Researcher: The target is the flagellar secretion chaperone FliS: MNAYANQMNLYKNAQILNASPEQILMMLYDGAIRFCREAQVAMAAKDLRTQADKISRAMAIVTEFSNTLNREVGGEIAENLDALYAFMNRELVRANLEKDAGGVKTVEVLLSDLRETWAEAIDLNRKASHPVAATPPPPADNDENRPRFVVSM

The starting minibinder is: DDLSDDDLEDIAEEAARDGDFTKLLEALLKLQRRYRKSGKPKELYKALKRFFRILKSFNSDDAFAFLILLGRSFGGGHIRRLRRFARRIPDDD

Predicted complex (target, then binder):
Amino acid sequence: MNAYANQMNLYKNAQILNASPEQILMMLYDGAIRFCREAQVAMAAKDLRTQADKISRAMAIVTEFSNTLNREVGGEIAENLDALYAFMNRELVRANLEKDAGGVKTVEVLLSDLRETWAEAIDLNRKASHPVAATPPPPADNDENRPRFVVSM
Amino acid sequence: DDLSDDDLEDIAEEAARDGDFTKLLEALLKLQRRYRKSGKPKELYKALKRFFRILKSFNSDDAFAFLILLGRSFGGGHIRRLRRFARRIPDDD
């Protein structure tokens, strides 16, 4: 029993260590969405301990998204996303205090929309990297001119 | 800034119909900036949802390239930090 659980943890860690940046981001979005859904279930059951725990876990992921935004690459979009992440955390705090499952649902829907948009962008980029007769790929020089990344605290 | 929020919305709708990605992007980003700076998160949320919906419908290299750049803004430059953080998130609750 415990040896089996330890093997699953080792598998998860290996999966994360080998995951691309895009896969890591998608895994974190899925986690935050799941915690929002679990919080809503706990709210319906009046399980305040589980409600607060799942909201706190969702907020931790959203905070990490804010702390790891690449502002040099994203520019104004990164600033807009950061403002949206701040809204999500304020809404999760409010929804937890007021026991408002609707507020948690609002955050879940927004996270789901962002995840879908990001997943489609990854898929479109993968397809555009293959040679096509009608649509040329993005210029290679632009890929070489990526802005330097700034590590934030 | 001499354009109203309604003017920017009209410009964005016209640009979307015309397939003019540059004009669309300028109008929508300006509108989002106003909502962000004036503390209107519900309006910012609606504008971002519309923006992403319109971007997904565009069939142009510029819109596609911008979606890729946007995706990299979600933390691609901090992969080591994100990877460490992801290892602490339970995969089953």

Modeller: Every structure and outcome here is a computed prediction, untested by experiment.

Researcher: Does Leu70Met/Arg72Tyr/Phe74His strengthen the binder's hold on FliS?

Modeller: No, predicted binding gets weaker, so the starting design remains the parent. In its fourth helix, Leu70 rests on target Ile77, Arg72 only grazes FliS, and Phe74 sits among target Leu25, Leu81, Tyr85 and Trp118. Polar histidine may suit that pocket less, but the mutant has no reliable pose and no single swap can be blamed.

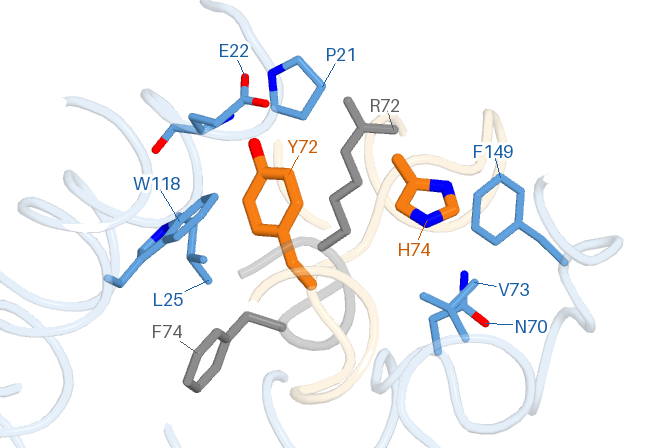
Phe74His and Arg72Tyr laid onto the parent's pose near target Leu25, Asn70 and Trp118, with old side chains gray, new ones orange and target residues blue. Here and below, any dashes link polar atoms that lie close in one sampled model; the text goes by what most predictions agree on, which may be fewer bonds.

Researcher: Estimate whether Leu44Thr/Asp61Gln/Ile68Thr improves, impairs or maintains binding.

Modeller: It likely impairs predicted binding, and the parent stays. Binder Leu44, in helix three, lies against target Asn80, and Ile68, in helix four, against target Asn125; Asp61 has no lasting contact. Threonines offer less nonpolar surface and favor helices less, which may matter, though the mutant's placement is too uncertain to tell.

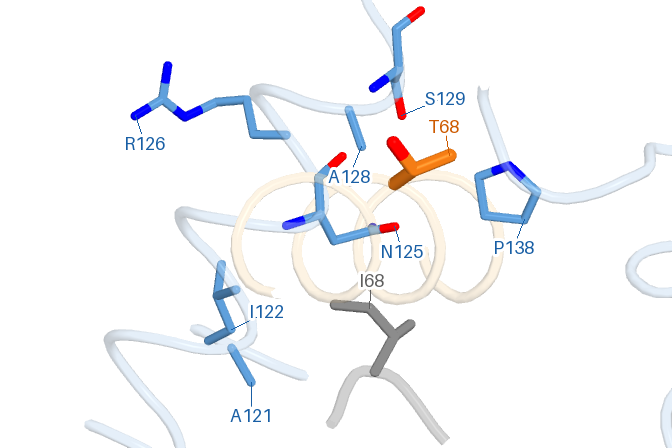
Ile68Thr laid onto the parent's pose near target Ile122 and Asn125.

Researcher: Is Phe74Gln/Leu82Trp/Pro90Leu an improvement over the parent?

Modeller: Yes, a predicted improvement, and it becomes the parent. Gln74 still touches target Leu25 and Trp118, while adding hydrogen bonds to Thr68, Tyr85 and the Phe65 backbone, so this pocket has polar partners too. In binder helix five, Leu82 reaches only target Thr68, whereas the larger Trp82 hydrogen-bonds to it and also covers Ile24, Leu25 and Glu64. Leu90 trades proline's contacts with target Arg34 and Arg57 for nonpolar Met27 and Leu28. Any of the three could contribute.

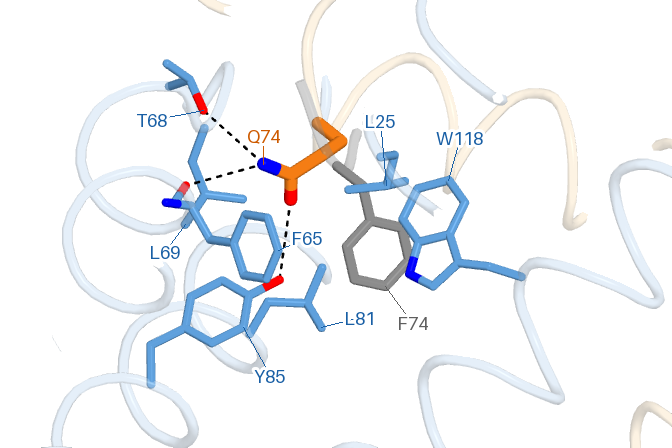
Phe74Gln among target Leu25, Phe65, Thr68, Tyr85 and Trp118.

Researcher: Is Ser73Thr deleterious to binding?

Modeller: No, it is predicted to help and is carried forward. Both residues, in binder helix four, make a backbone-to-backbone hydrogen bond with target Asn70. Threonine also meets target Gly74 and Ala78, so its extra methyl probably fills a small gap.

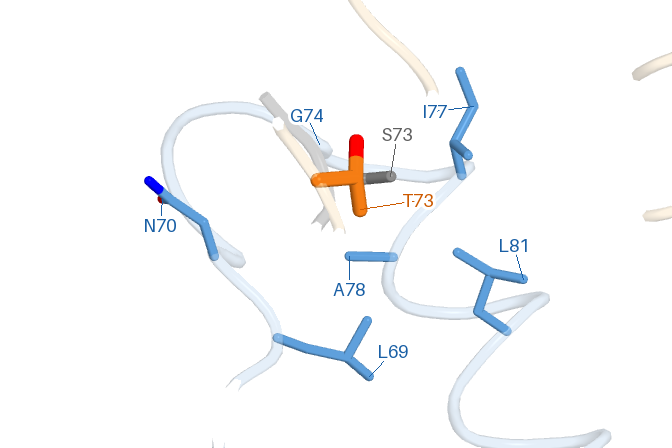
Ser73Thr beside target Asn70, Gly74 and Ala78.

Researcher: Does Tyr45Leu/Gly71Leu/Asp91Ala lose or gain affinity?

Modeller: Neither, by prediction, so the parent is unchanged. In helix three, Leu45 gives up tyrosine's hydrogen bond to target Asp113 but adds Leu84 and Leu114. Where Gly71 just brushes target Trp118, leucine also reaches Ala121, Ile122 and Asn125. Ala91 gains a backbone hydrogen bond to target Arg57. Binder Leu48 and Lys56 lose packing, however, which may offset these additions.

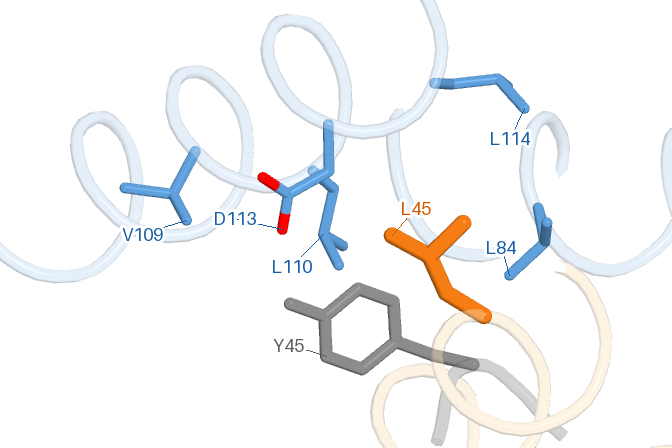
Tyr45Leu near target Leu84, Leu110, Asp113 and Leu114.

Researcher: Does Lys56Tyr/Phe85His strengthen binding?

Modeller: No, modelled binding weakens, and both swaps are dropped. Binder position 56, in helix three, shifts from target Glu120 to Thr117. In helix five, Phe85 covers target Leu28, Ala60, Ile61 and Glu64, while the smaller, more polar histidine keeps only Leu28 and Glu64. Binder Arg83 also loses backbone partners at target Ile16 and Ala19. Poorer filling around position 85 is a plausible cause, though not an isolated one.

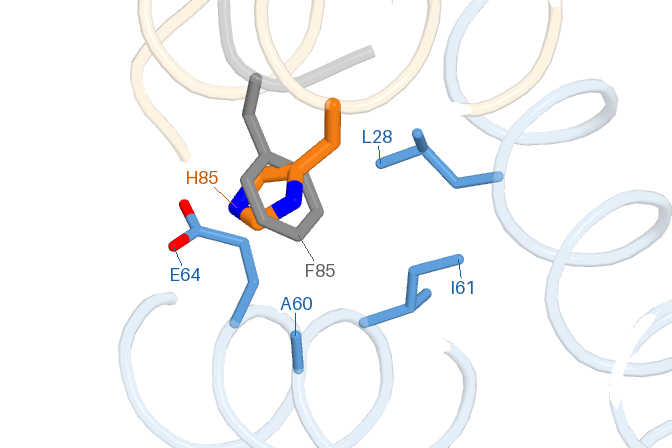
Phe85His among target Leu28, Ala60, Ile61 and Glu64.

Researcher: Would Asp91Ala alone improve, impair or maintain binding?

Modeller: It likely maintains predicted binding, and the parent stays. Asp91, in the binder's tail, has no consistent partner. Alanine there makes a backbone hydrogen bond to target Arg57, which seems to be worth little in this probably mobile stretch.

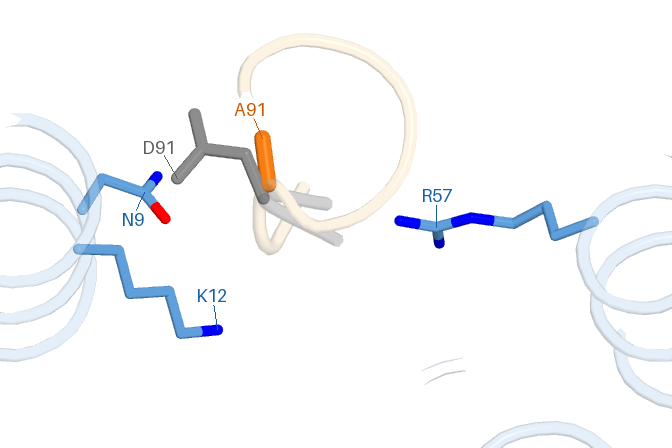
Asp91Ala near target Asn9, Lys12 and Arg57.

Researcher: Is Leu48Met/Arg87Gln/Asp92Asn an improvement?

Modeller: Yes, the prediction improves, making this the parent. In helix three, Leu48 touches only target Leu84, while the longer, flexible methionine also reaches Asn80 and Leu81. Gln87, in helix five, keeps arginine's contact with target Ile16 but not Asn13. Position 92 hardly reaches target Arg57 either way. Better filling at 48 is a reasonable guess, but the swaps share the credit.

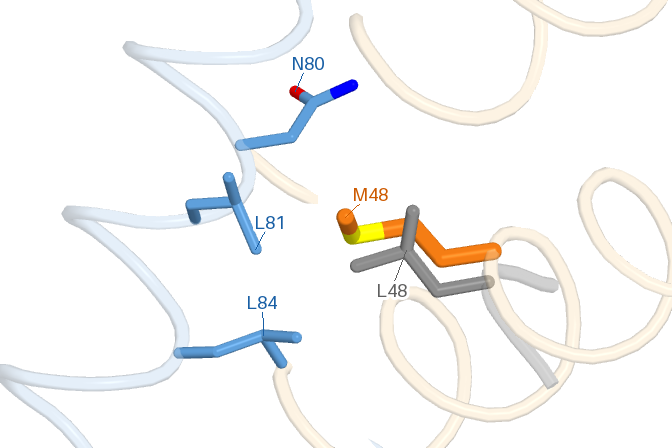
Leu48Met against target Asn80, Leu81 and Leu84.

Researcher: Is Leu44Tyr/Asn59Ala/Thr73Val deleterious?

Modeller: Yes, severely so in the prediction, and it is discarded with no dependable pose. Binder Leu44 fits against target Asn80 and Leu84, where tyrosine might be too bulky. Valine keeps Thr73's shape but removes its hydroxyl beside target Asn70, and Asn59 is a loop residue without a steady partner. Which swap does the damage is unresolved.

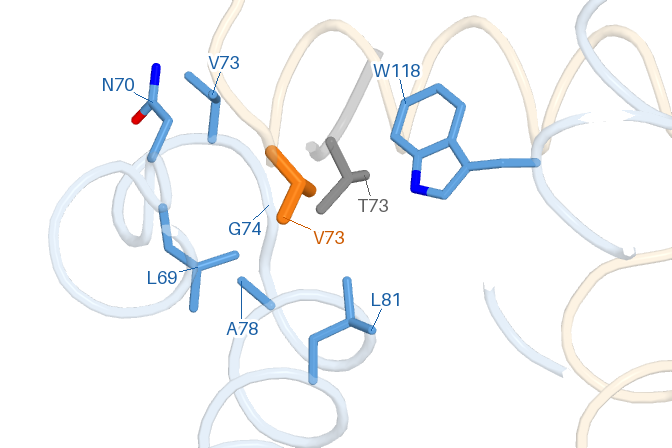
Thr73Val near target Asn70, Gly74 and Ala78.

Researcher: Does Met48Arg lose or gain affinity?

Modeller: It loses a great deal of predicted affinity, so methionine stays. Binder Met48 nestles against target Asn80, Leu81 and Leu84. Arginine yields no trustworthy pose, probably because a charge is costly to bury in a largely nonpolar site that accepts leucine or methionine.

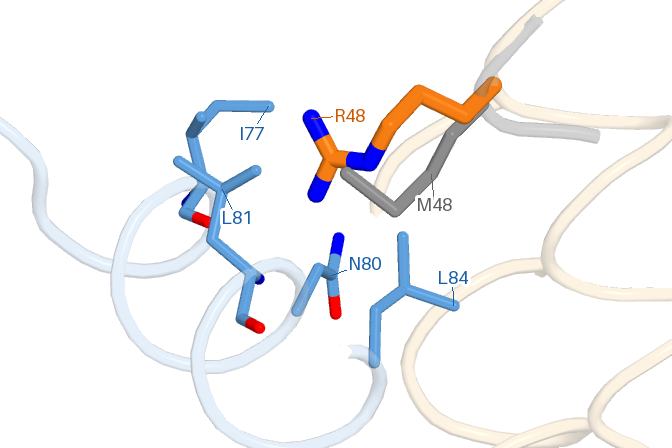
Met48Arg laid onto the parent's pose near target Asn80, Leu81 and Leu84.

Researcher: Does Tyr45Leu/Arg50Asp strengthen binding?

Modeller: Yes, predicted binding strengthens, and both helix-three swaps are kept. Tyr45 touches target Leu110 and hydrogen-bonds to Asp113; leucine forgoes that bond but packs against both, plus Leu84 and Leu114. Binder Met48 meanwhile loses target Leu81 and Leu84. Position 50 makes no stable contact either way, though its charge reversal could act indirectly. Since Leu45 also appears in an earlier neutral mutant, its value may depend on context.

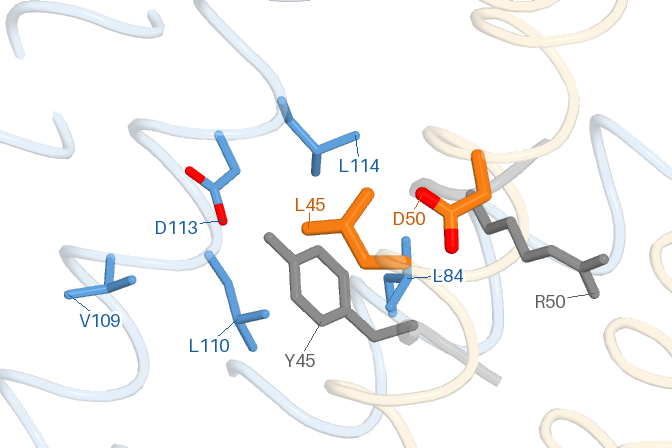
Tyr45Leu and Arg50Asp, with target Leu84, Leu110, Asp113 and Leu114.

Researcher: Would Pro41Ala/Gly71Leu/Asp91Ala improve, impair or maintain binding?

Modeller: It likely improves predicted binding, giving a new parent. Early in helix three, Ala41 keeps proline's contact with target Phe87. Leu71 turns a glancing touch into packing against target Trp118, Ala121 and Asn125, and leucine favors a helix more than glycine does. Ala91 again bonds to target Arg57 through its backbone. That swap is neutral alone in an earlier parent, which points toward the other two without separating them.

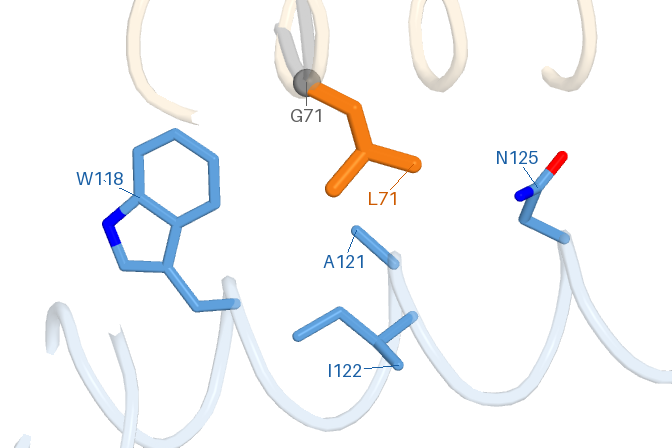
Gly71Leu beside target Trp118, Ala121, Ile122 and Asn125.

Researcher: Is Arg36Glu an improvement over the parent?

Modeller: No, it is a large predicted step backward and is rejected. From binder helix two, Arg36 forms a salt bridge with target Glu79, hydrogen-bonds to Asn80 and lies against Ala83. The mutant has no convincing pose, probably because glutamate replaces attraction with repulsion beside target Glu79 and Glu76.

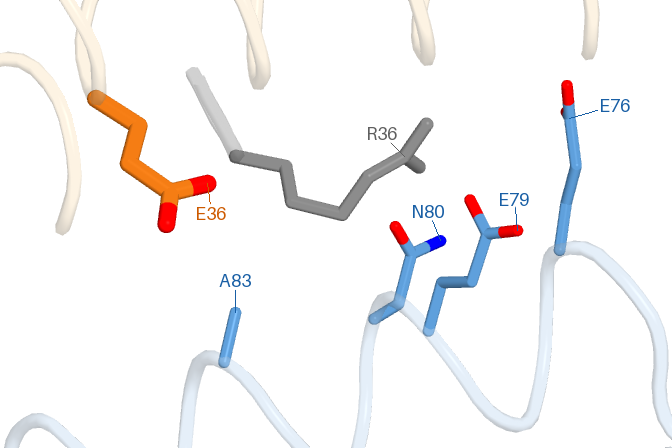
Arg36Glu laid onto the parent's pose near target Glu76, Glu79, Asn80 and Ala83.

Researcher: Is His78Val deleterious?

Modeller: Yes, it is predicted to hurt, so histidine stays. In the loop before binder helix five, His78 touches target Thr68 and hydrogen-bonds to its backbone. Valine keeps the touch but has no polar side-chain group. The lost bond may explain this, although contacts also shift around binder Phe52, Phe64 and Leu67.

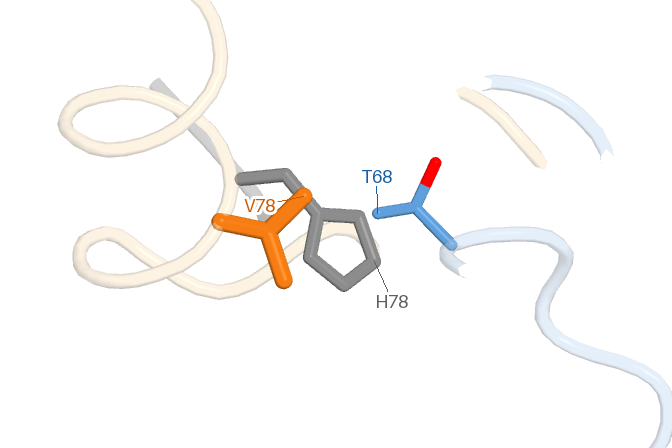
His78Val beside target Thr68.

Researcher: Does Leu67Ala lose or gain affinity?

Modeller: It gains predicted affinity and becomes the parent. Alanine, in binder helix four, keeps leucine's contacts with target Ala121 and Leu124. Binder Phe52 now reaches both as well, and Lys56 reaches Leu124. The smaller side chain apparently makes room for its neighbors to settle onto the target.

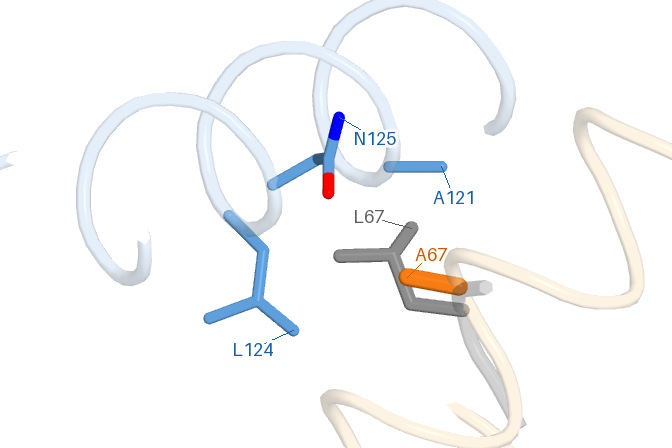
Leu67Ala near target Ala121, Leu124 and Asn125.

Researcher: Does Arg36Leu/Phe58Met/Gln74Glu strengthen binding?

Modeller: No, predicted binding gets far weaker, and the parent stands. Leu36 still touches target Glu79 and Ala83 but loses arginine's salt bridge and its hydrogen bond to Asn80. Glu74 hydrogen-bonds to target Thr68 and Tyr85, yet loses Leu25 and the Phe65 backbone bond, for which a carboxylate has no hydrogen to donate. It also brings a charge into a mostly nonpolar pocket. Binder position 58 stays out of steady contact, so the other two swaps are the likelier causes.

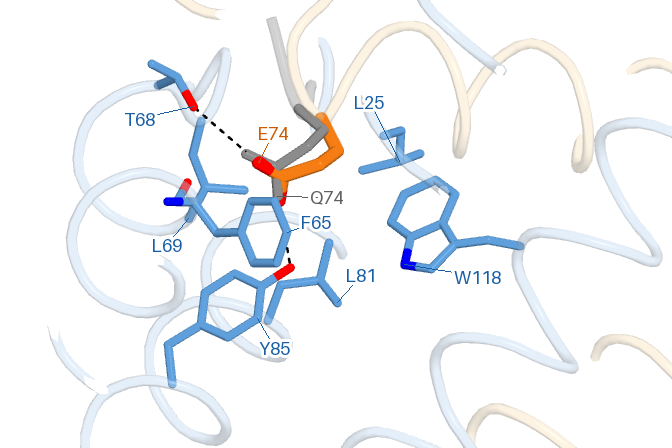
Gln74Glu among target Leu25, Phe65, Thr68, Tyr85 and Trp118.

Researcher: Which design is best overall?

Modeller: The parent that gains Leu67Ala, which has a confidently modelled interface and is predicted to bind far better than the start: DDLSDDDLEDIAEEAARDGDFTKLLEALLKLQRRYRKSGKAKELLKAMKDFFRILKSFNSDDAFAFAILLLRTQGGGHIRRWRRFAQRILAND

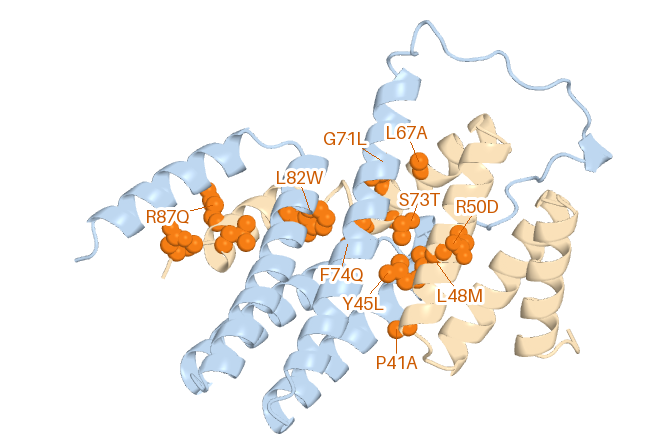
The final complex, with FliS pale blue, the binder pale orange and side chains that differ from the start as orange spheres.

Researcher: What does FliS want from a binder?

Modeller: The predictions favor nonpolar packing fitted to the space, with well-placed polar partners. Single swaps give the clearest support: on the binder, Arg36 facing target Glu79, an uncharged residue such as Met48 by target Asn80, small Ala67 against target Ala121 and Leu124, Thr73 beside target Asn70, and His78 at target Thr68.

Grouped swaps suggest, less firmly, binder leucines at 44 and 45 around target Leu84, at 71 on target Trp118 and at 90 on target Met27 and Leu28. They also favor the large rings of Trp82 and Phe85 over target Leu25, Leu28 and Ile61, and a neutral hydrogen-bond donor, Gln74, reaching the target's Phe65 backbone and Tyr85.

They argue against acid at binder position 36, charge at 48 and possibly 74, leucine's bulk at 67 and valine at 78. Extra contacts alone, such as a backbone bond from the binder's tail, need not improve predicted binding.